# Designing a minibinder against a VanZ family protein

The target is a VanZ family protein from Chitinibacteraceae.

Target sequence: MKHFANKPYLRLAFYLWMACIWIGSLIPLGPPSGNHGDKIEHFIGYAILAGLGQLIWQQPRRAWLLASLMGVAVEFAQACTTWRSFDLYDMLANAIGAAIGTTLAYLYLRRTQAT

Starting binder sequence: PSLREYAARMGRLAAEIARTGDPDAIREFAELLVEFKAAFDDSDDPEDKRAALRMMLTALILAQAYIMLAPDLDDEELEEFDREFEEEFERELQ

The two are predicted to dock like this:
């Protein structure tokens, strides 16, 4: 039986996406296409991250927790760089995005029976 | 309760969440986060605010690393990681 969890390029894609979120959230390095609003990018970004995590580990709680905790960490890091307040609603939006991404990937795996 | 005390409690909860995924710990973390936000916004001490944020950030990064790495580790490696996690967090409390 084939599992996505054992494919090294899927793990690479996950780690690269994680790095993109950290860099795009904290450093104005001019992303390759530099085209996203901060909140929309963070919401969609965490959904993709959690979905990738679900594909890799096939453990919905772990995938959601990983992305949600990262969303909280990024908000605190942004507060450190601006030395101003952090936004609880952004943290909530990140967690909701992660829940959606995890759920979609979970349903995809169930439909294909490809674990 | 000081900002550092909030950060310490929440950091320990983040570690518990990473190790167990306990829904009660997640709920308590969220409740403390609301209280921390109120205390953080009321504080006039930028160094205390920055120290608390650094403590929280450290704990959350370590928790994230634990969640990513734990499925690839055996039980002995997990216990070693847990000890290192606690040591790093305690050093931040100093």
């Amino acid at each position: 039986m084939k599992h996505f969890a054992n494919k090294p390029y899927l793990r690479l894609a996950f780690y690269l996406w994680m790095a993109c979120i950290w860099i795009g959230s904290l450093i104005p390095l001019g992303p390759p296409s530099g085209n996203h609003g901060d909140k929309i990018e963070h919401f969609i970004g965490y959904a993709i991250l959690a979905g990738l995590g679900q594909l890799i580990w096939q453990q919905p709680r772990r995938a959601w927790l990983l992305a949600s905790l990262m969303g909280v960490a990024v908000e605190f890091a942004q507060a450190c760089t601006t030395w101003r307040s952090f936004d609880l609603y952004d943290m909530l939006a990140n967690a909701i995005g992660a829940a959606i991404g995890t759920t979609l990937a979970y349903l995809y795996l169930r439909r294909t029976q490809a674990t | 309760p000081s900002l550092r005390e909030y950060a310490a409690r929440m950091g320990r909860l983040a570690a518990e969440i990473a190790r167990t995924g306990d829904p009660d710990a997640i709920r308590e973390f969220a409740e403390l986060l609301v209280e921390f936000k109120a205390a953080f916004d009321d504080s006039d001490d930028p160094e205390d605010k920055r120290a608390a944020l650094r403590m929280m950030l450290t704990a959350l990064i370590l928790a994230q690393a634990y969640i990513m790495l734990a499925p690839d580790l055996d039980d002995e490696e997990l216990e070693e990681f847990d000890r290192e996690f606690e040591e790093e967090f305690e050093r931040e409390l100093q």

All structures and changes in binding described here are computational predictions, not experimental observations.

## Trial 1: M56Q + L60M

Introducing M56Q + L60M leaves the binder's predicted affinity essentially unchanged. Both positions lie in its third helix. Gln56 rests on the target's Phe76 as methionine did, and Met60 takes over leucine's contacts with target Val72, Ala73 and Phe76. Flexible side chains of similar size seem able to cover the same surface. The starting design remains the parent, the best design so far, on which the next trial builds.

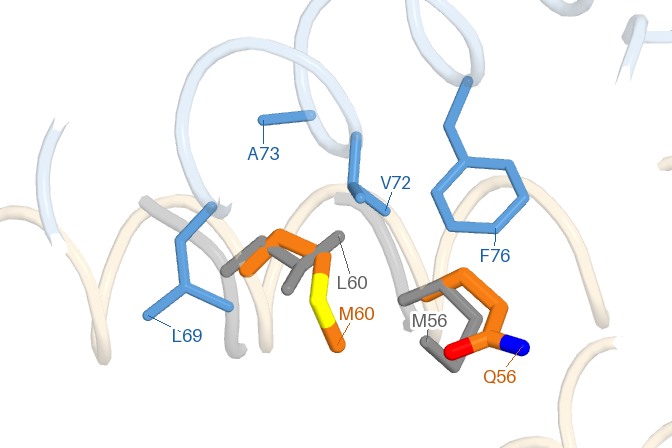
L60M and M56Q near target Leu69, Val72, Ala73 and Phe76, with old side chains gray, new ones orange and target residues blue. Each close-up shows one of several predicted models, with close polar atoms joined by dashes; some don't hold up in repeat predictions, and the text doesn't count them.

## Trial 2: K37V + P71F

Following K37V + P71F, the binder is predicted to bind more tightly. In the second helix, Val37 still lies against target Phe86 and Leu88 but gives up lysine's hydrogen bonds to Ser85 and the Phe86 backbone. At the end of the third helix, Pro71 touched only target Trp57 and Arg62. Phe71 also reaches Gln59, Ala63 and Leu66, and its backbone hydrogen-bonds to Gln59.

Nearby, binder Asp72 gains a hydrogen bond to target Trp57, while binder Ile67 loses its backbone bond to Arg62. The ring's wider coverage plausibly outweighs the losses, and both substitutions carry forward.

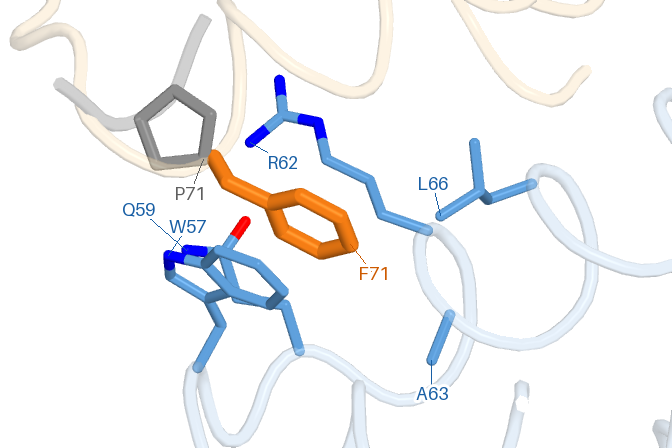
P71F with target Trp57, Gln59, Arg62, Ala63 and Leu66.

## Trial 3: D41M + L60W

With D41M + L60W, the binder is predicted to bind far less avidly. The model cannot place it on the target reliably, so there are no new contacts to read. Binder Asp41 only grazed target Ser85, whereas Leu60 sat centrally against Val72, Ala73 and Phe76. A site that accepted methionine may have no room for tryptophan's rigid double ring. The parent stays.

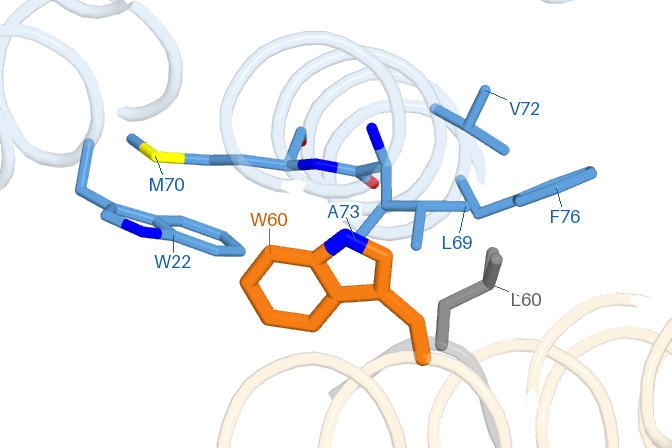
L60W with target Trp22, Leu69, Met70, Val72, Ala73 and Phe76.

## Trial 4: F40Y + Q64I

Assuming the binder acquires F40Y + Q64I, the complex is expected to be more stable. Tyr40, in the second helix, keeps phenylalanine's contact with target Phe86. In the third helix, Ile64 retains glutamine's partners, target Leu66 and Met70, and adds Leu69. Replacing a polar amide among these hydrophobic side chains is the likelier source of the gain, though the substitutions are not tested separately. This design becomes the parent.

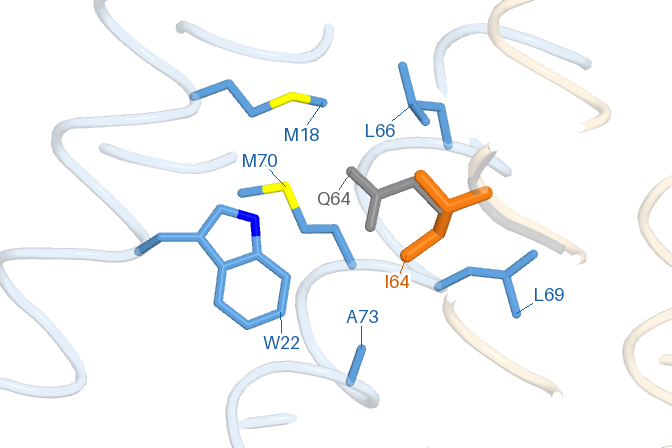
Q64I with target Met18, Trp22, Leu66, Leu69, Met70 and Ala73.

## Trial 5: F71W + L78P

In this model, F71W + L78P appears to leave the binder worse at binding. Trp71 reaches target Phe14 and Gly53 but loses Gln59, including the backbone hydrogen bond. Binder Asp72 also loses its bond to target Trp57, although binder Asp74 gains a salt bridge to Arg62. Pro78 gives up leucine's faint contact with Arg62 and could distort the binder's fourth helix, so either substitution may be responsible. Neither is kept.

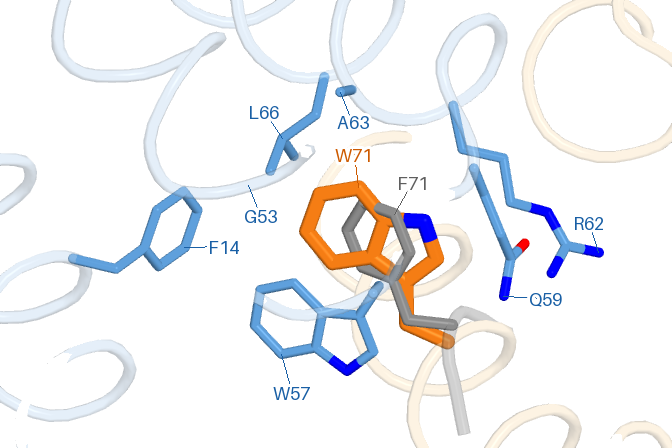
F71W with target Phe14, Gly53, Trp57, Gln59, Arg62, Ala63 and Leu66.

## Trial 6: I17F + V37W

Applied to the parent, I17F + V37W is predicted to be detrimental to binding. Phe17, in the first helix, keeps isoleucine's contact with target Leu65 and adds Leu69. Trp37 meets target Phe86 and Leu88, just as valine did. The contacts do not explain the decline, though the larger rings might crowd their surroundings. The pair is dropped.

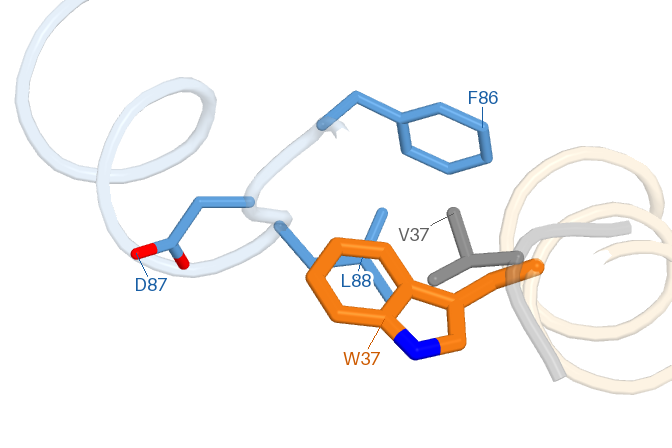
V37W with target Phe86, Asp87 and Leu88.

## Trial 7: L57Q + F71Y

Introducing L57Q + F71Y decreases the predicted affinity. Binder Leu57 covered target Ala73 and Ala77 from the third helix. Gln57 hydrogen-bonds to the Ala77 backbone but leaves Ala73. Tyr71 bonds to the backbones of target Arg62 and Ala63, yet loses Leu66 and the bond to Gln59. The new hydrogen bonds apparently fail to repay the lost packing, and the parent stands.

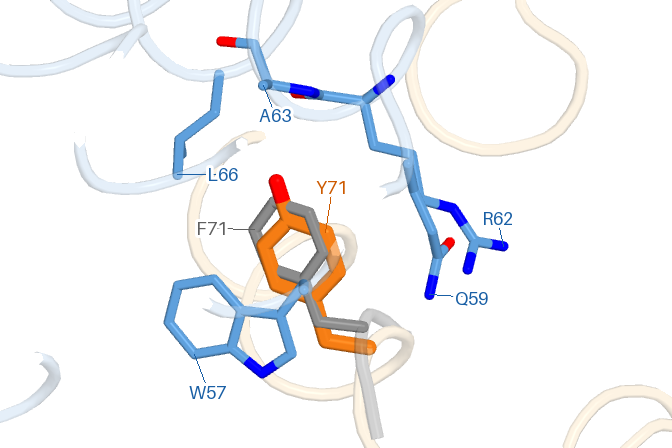
F71Y with target Trp57, Gln59, Arg62, Ala63 and Leu66.

## Trial 8: G21E + D41Q

Following G21E + D41Q, the binder is expected to bind about as tightly as the parent. Gly21, in the loop after the first helix, only brushed target Arg61 and Leu65. Glu21 rests on both and forms salt bridges with Arg61 and Arg62, while Gln41 loses aspartate's marginal contact with target Ser85. Salt bridges at an interface's edge often add little because water competes for the charges, which may apply here. Neither substitution carries forward.

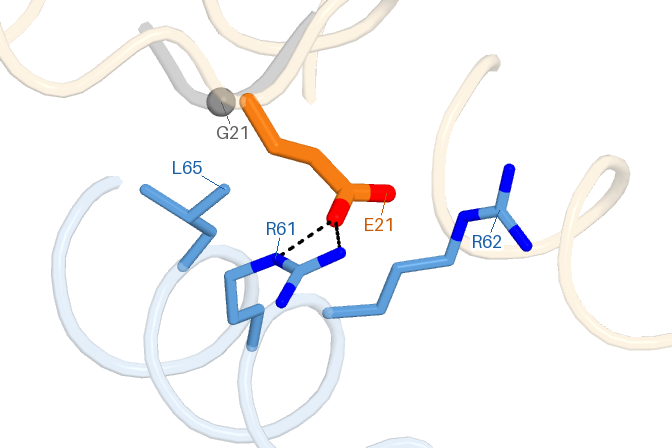
G21E with target Arg61, Arg62 and Leu65.

## Trial 9: I26K + I67F

With I26K + I67F, the binder is expected to bind much less avidly. Lys26, in the second helix, keeps target Leu65 but loses Trp64, bringing a charge into a hydrophobic contact. Phe67, in the third, adds target Leu69 to isoleucine's Arg62, Leu65 and Leu66. Elsewhere, binder Phe29 leaves target Val72, binder Ala70 leaves Arg62, and Phe71 loses its bond to Gln59. These scattered losses suggest that charge, bulk or both shift the binder's seating. The parent is retained.

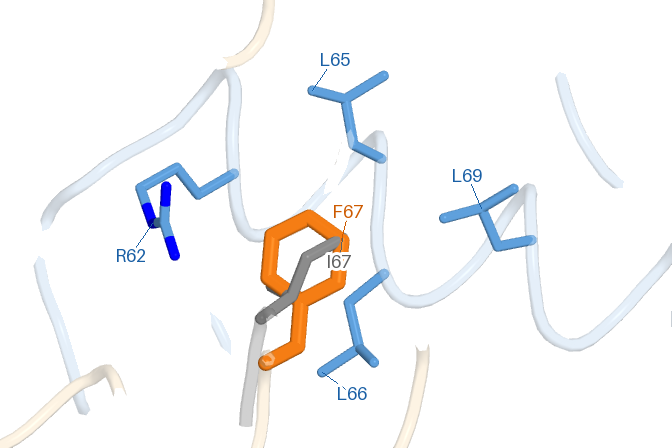
I67F with target Arg62, Leu65, Leu66 and Leu69.

## Trial 10: L69A + F71P

Assuming the binder acquires L69A + F71P, the complex is predicted to be less stable. Binder position 69 makes no lasting target contact as leucine or alanine. Restoring Pro71 shrinks that position's footprint to target Trp57 and Arg62. Binder Ile67 regains its backbone bond to Arg62, but Asp72 loses its bond to Trp57. This largely reverses the local changes of trial 2 and points to the ring's importance. The parent is unchanged.

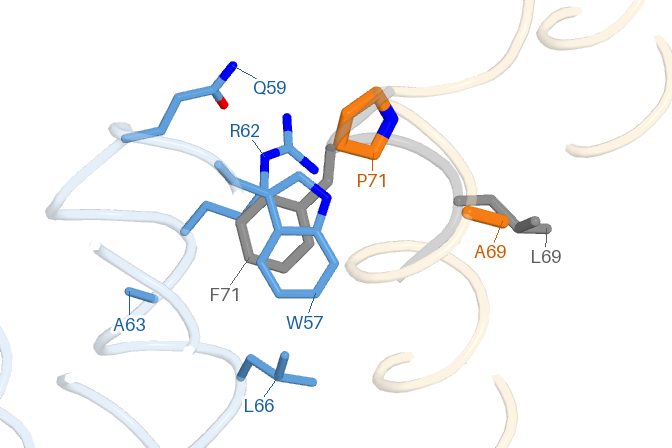
F71P and L69A, with target Trp57, Gln59, Arg62, Ala63 and Leu66.

## Trial 11: A70Q + F71W

In this model, A70Q + F71W appears to weaken binding. Binder Gln70 replaces alanine's packing on target Arg62 with a hydrogen bond. Trp71 holds target Trp57, Arg62 and Leu66 but loses Ala63 and Gln59. Tryptophan has now missed the Gln59 bond alongside different partners, suggesting that it fits less well than phenylalanine. Both substitutions are discarded.

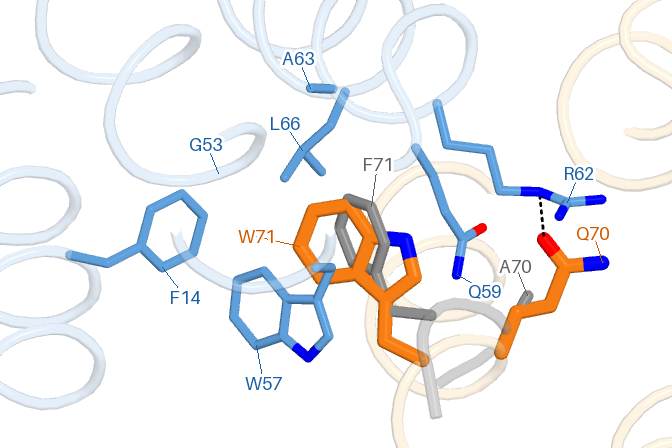
F71W and A70Q, with target Phe14, Gly53, Trp57, Gln59, Arg62, Ala63 and Leu66.

## Trial 12: A63V + F71H

Applied to the parent, A63V + F71H is predicted to hinder binding. Binder position 63 only skims target Leu69 either way. His71 preserves the backbone bond to target Gln59 and contacts with Trp57 and Arg62, but its smaller, polar ring misses target Ala63 and Leu66. Binder Phe29 and Ala70 also lose contacts. The Gln59 bond alone seems insufficient, and the parent stays.

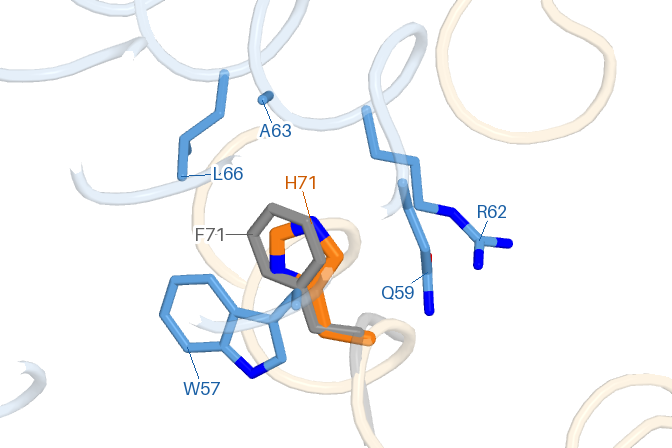
F71H with target Trp57, Gln59, Arg62, Ala63 and Leu66.

## Trial 13: V37K + L69I

Introducing V37K + L69I increases the predicted affinity. Like valine, Lys37 lies against target Phe86 and Leu88, and its amino group restores the hydrogen bond to the Phe86 backbone. Lysine suits such a site because it has a hydrocarbon stem and a polar tip. Binder Ile69, like leucine, has no persistent target contact, though it could act indirectly. Both enter the new parent, and the result hints that trial 2 improved despite K37V.

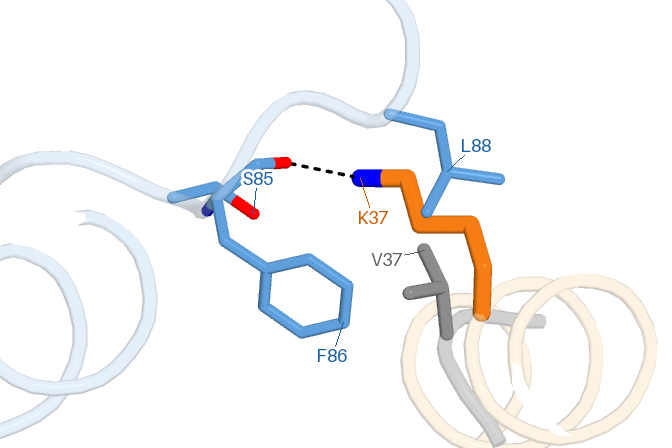
V37K with target Ser85, Phe86 and Leu88.

## Trial 14: F71P + E87R

Following F71P + E87R, the binder is predicted to bind less tightly. The charge reversal at binder position 87, in the fourth helix, involves no stable target contact. Pro71 again gives up target Gln59, Ala63 and Leu66, and binder Asp72 loses its bond to Trp57. The returning bond from binder Ile67 to Arg62 apparently cannot compensate. The pair is not kept.

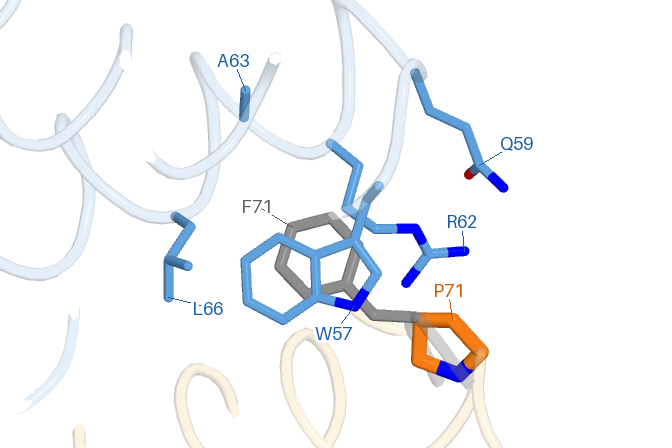
F71P with target Trp57, Gln59, Arg62, Ala63 and Leu66.

## Trial 15: I61M + F71P

With I61M + F71P, the binder is predicted to bind less avidly. Met61, in the third helix, reaches target Trp22, which isoleucine did not engage. Pro71 retreats to target Trp57 and Arg62 as before, and binder Phe29 loses Val72. Proline's poor showing with different partners makes it the probable cause and leaves the value of Met61 unknown. The parent stands.

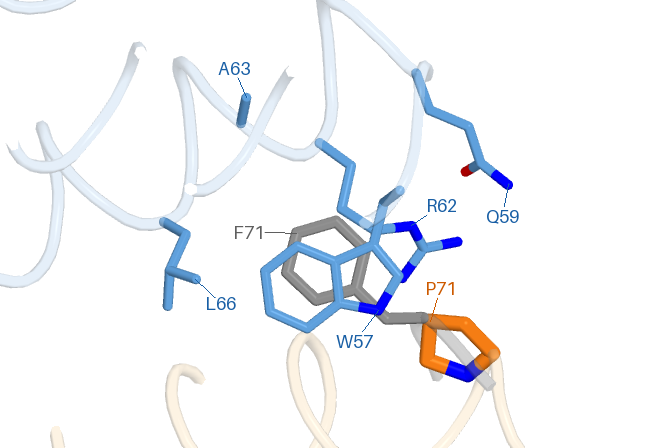
F71P beside target Trp57, Gln59, Arg62, Ala63 and Leu66.

## Trial 16: L33W + R50K

Assuming the binder acquires L33W + R50K, the modelled complex is less stable. Trp33, in the second helix, keeps leucine's contacts with target Leu88 and Met91 but trades Phe76 for Phe86. In the third helix, Lys50 touches target Trp83 and forfeits arginine's hydrogen bond to the Cys80 backbone. Binder Ile26 and Phe29 lose target Leu65 and Val72, as though tryptophan props their helix away. Neither substitution is retained.

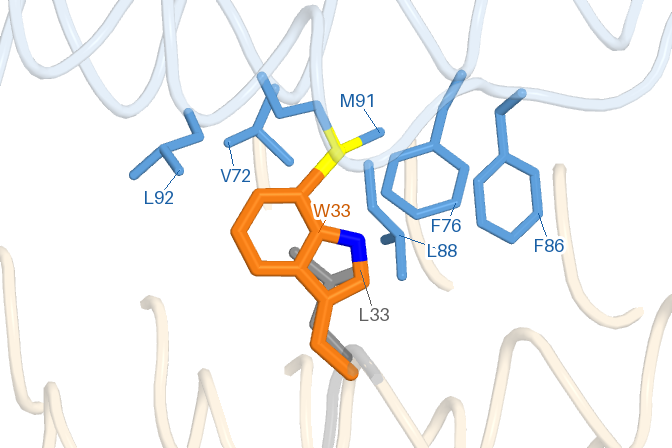
L33W with target Val72, Phe76, Phe86, Leu88, Met91 and Leu92.

## Trial 17: D48E + I67L

In this model, D48E + I67L appears to leave binding no better or worse. Binder position 48 has no sustained target contact with either acid. Leu67 meets target Arg62, Leu65 and Leu66 just as isoleucine did, so this site seems to accept either aliphatic shape. The parent remains.

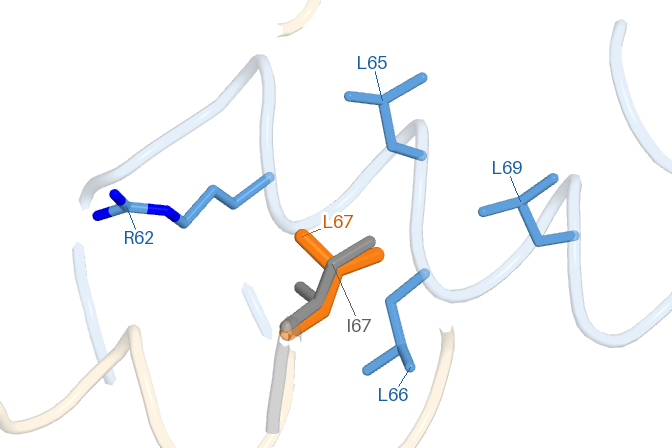
I67L with target Arg62, Leu65, Leu66 and Leu69.

## Trial 18: V34I + Y40H

Applied to the parent, V34I + Y40H is predicted to be neutral for binding. Binder position 34 stays on the fringe of target Leu88, and His40 rests on target Phe86 as tyrosine and phenylalanine did. This tolerance fits the idea that Q64I drove the gain in trial 4. The parent is kept.

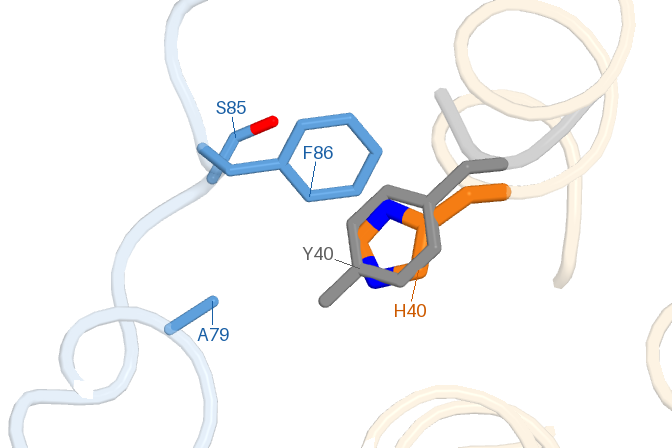
Y40H with target Ala79, Ser85 and Phe86.

## What this target wants from a binder

The best design comes from trial 13 and differs from the start by F40Y + Q64I + L69I + P71F. It is predicted to bind far better than the starting design, with a confidently modelled interface.

Final binder sequence: PSLREYAARMGRLAAEIARTGDPDAIREFAELLVEFKAAYDDSDDPEDKRAALRMMLTALILAIAYIMIAFDLDDEELEEFDREFEEEFERELQ

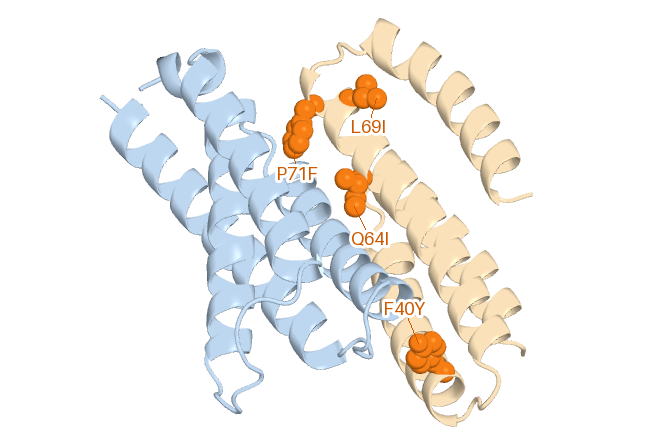
The whole final complex, with the target pale blue, the binder pale orange and side chains that differ from the start as orange spheres.

The predictions favor a largely hydrophobic face built on the binder's third helix. Its Leu53, Met56, Leu57 and Leu60 cover the target from Val72 to Cys80, while Ile64, Ile67 and Met68 gather around target Leu66. Medium-sized nonpolar side chains suit most of this strip, although glutamine is tolerated at 56. At 71, phenylalanine is favored, apparently because it spans target Trp57 to Leu66 while keeping the backbone bond to Gln59.

Alongside, binder Ile17 and Ile26 cover target Leu65, Leu33 meets Phe76, Leu88 and Met91, and rings at 36 and 40 rest on Phe86. Polar anchors border this face: binder Lys37 and Arg50 bond to the target backbone, and Asp72 pairs with target Arg11 and Trp57.

The predictions discourage extra bulk at binder positions 17, 33, 37, 60 and 67, charge at 26, glutamine at 57, and proline, histidine, tyrosine or tryptophan at 71. Because substitutions came in pairs, these assignments are inferences, best supported at 71. Overall, the model favors close-fitting hydrophobic packing, with polar bonds that add to it without displacing it.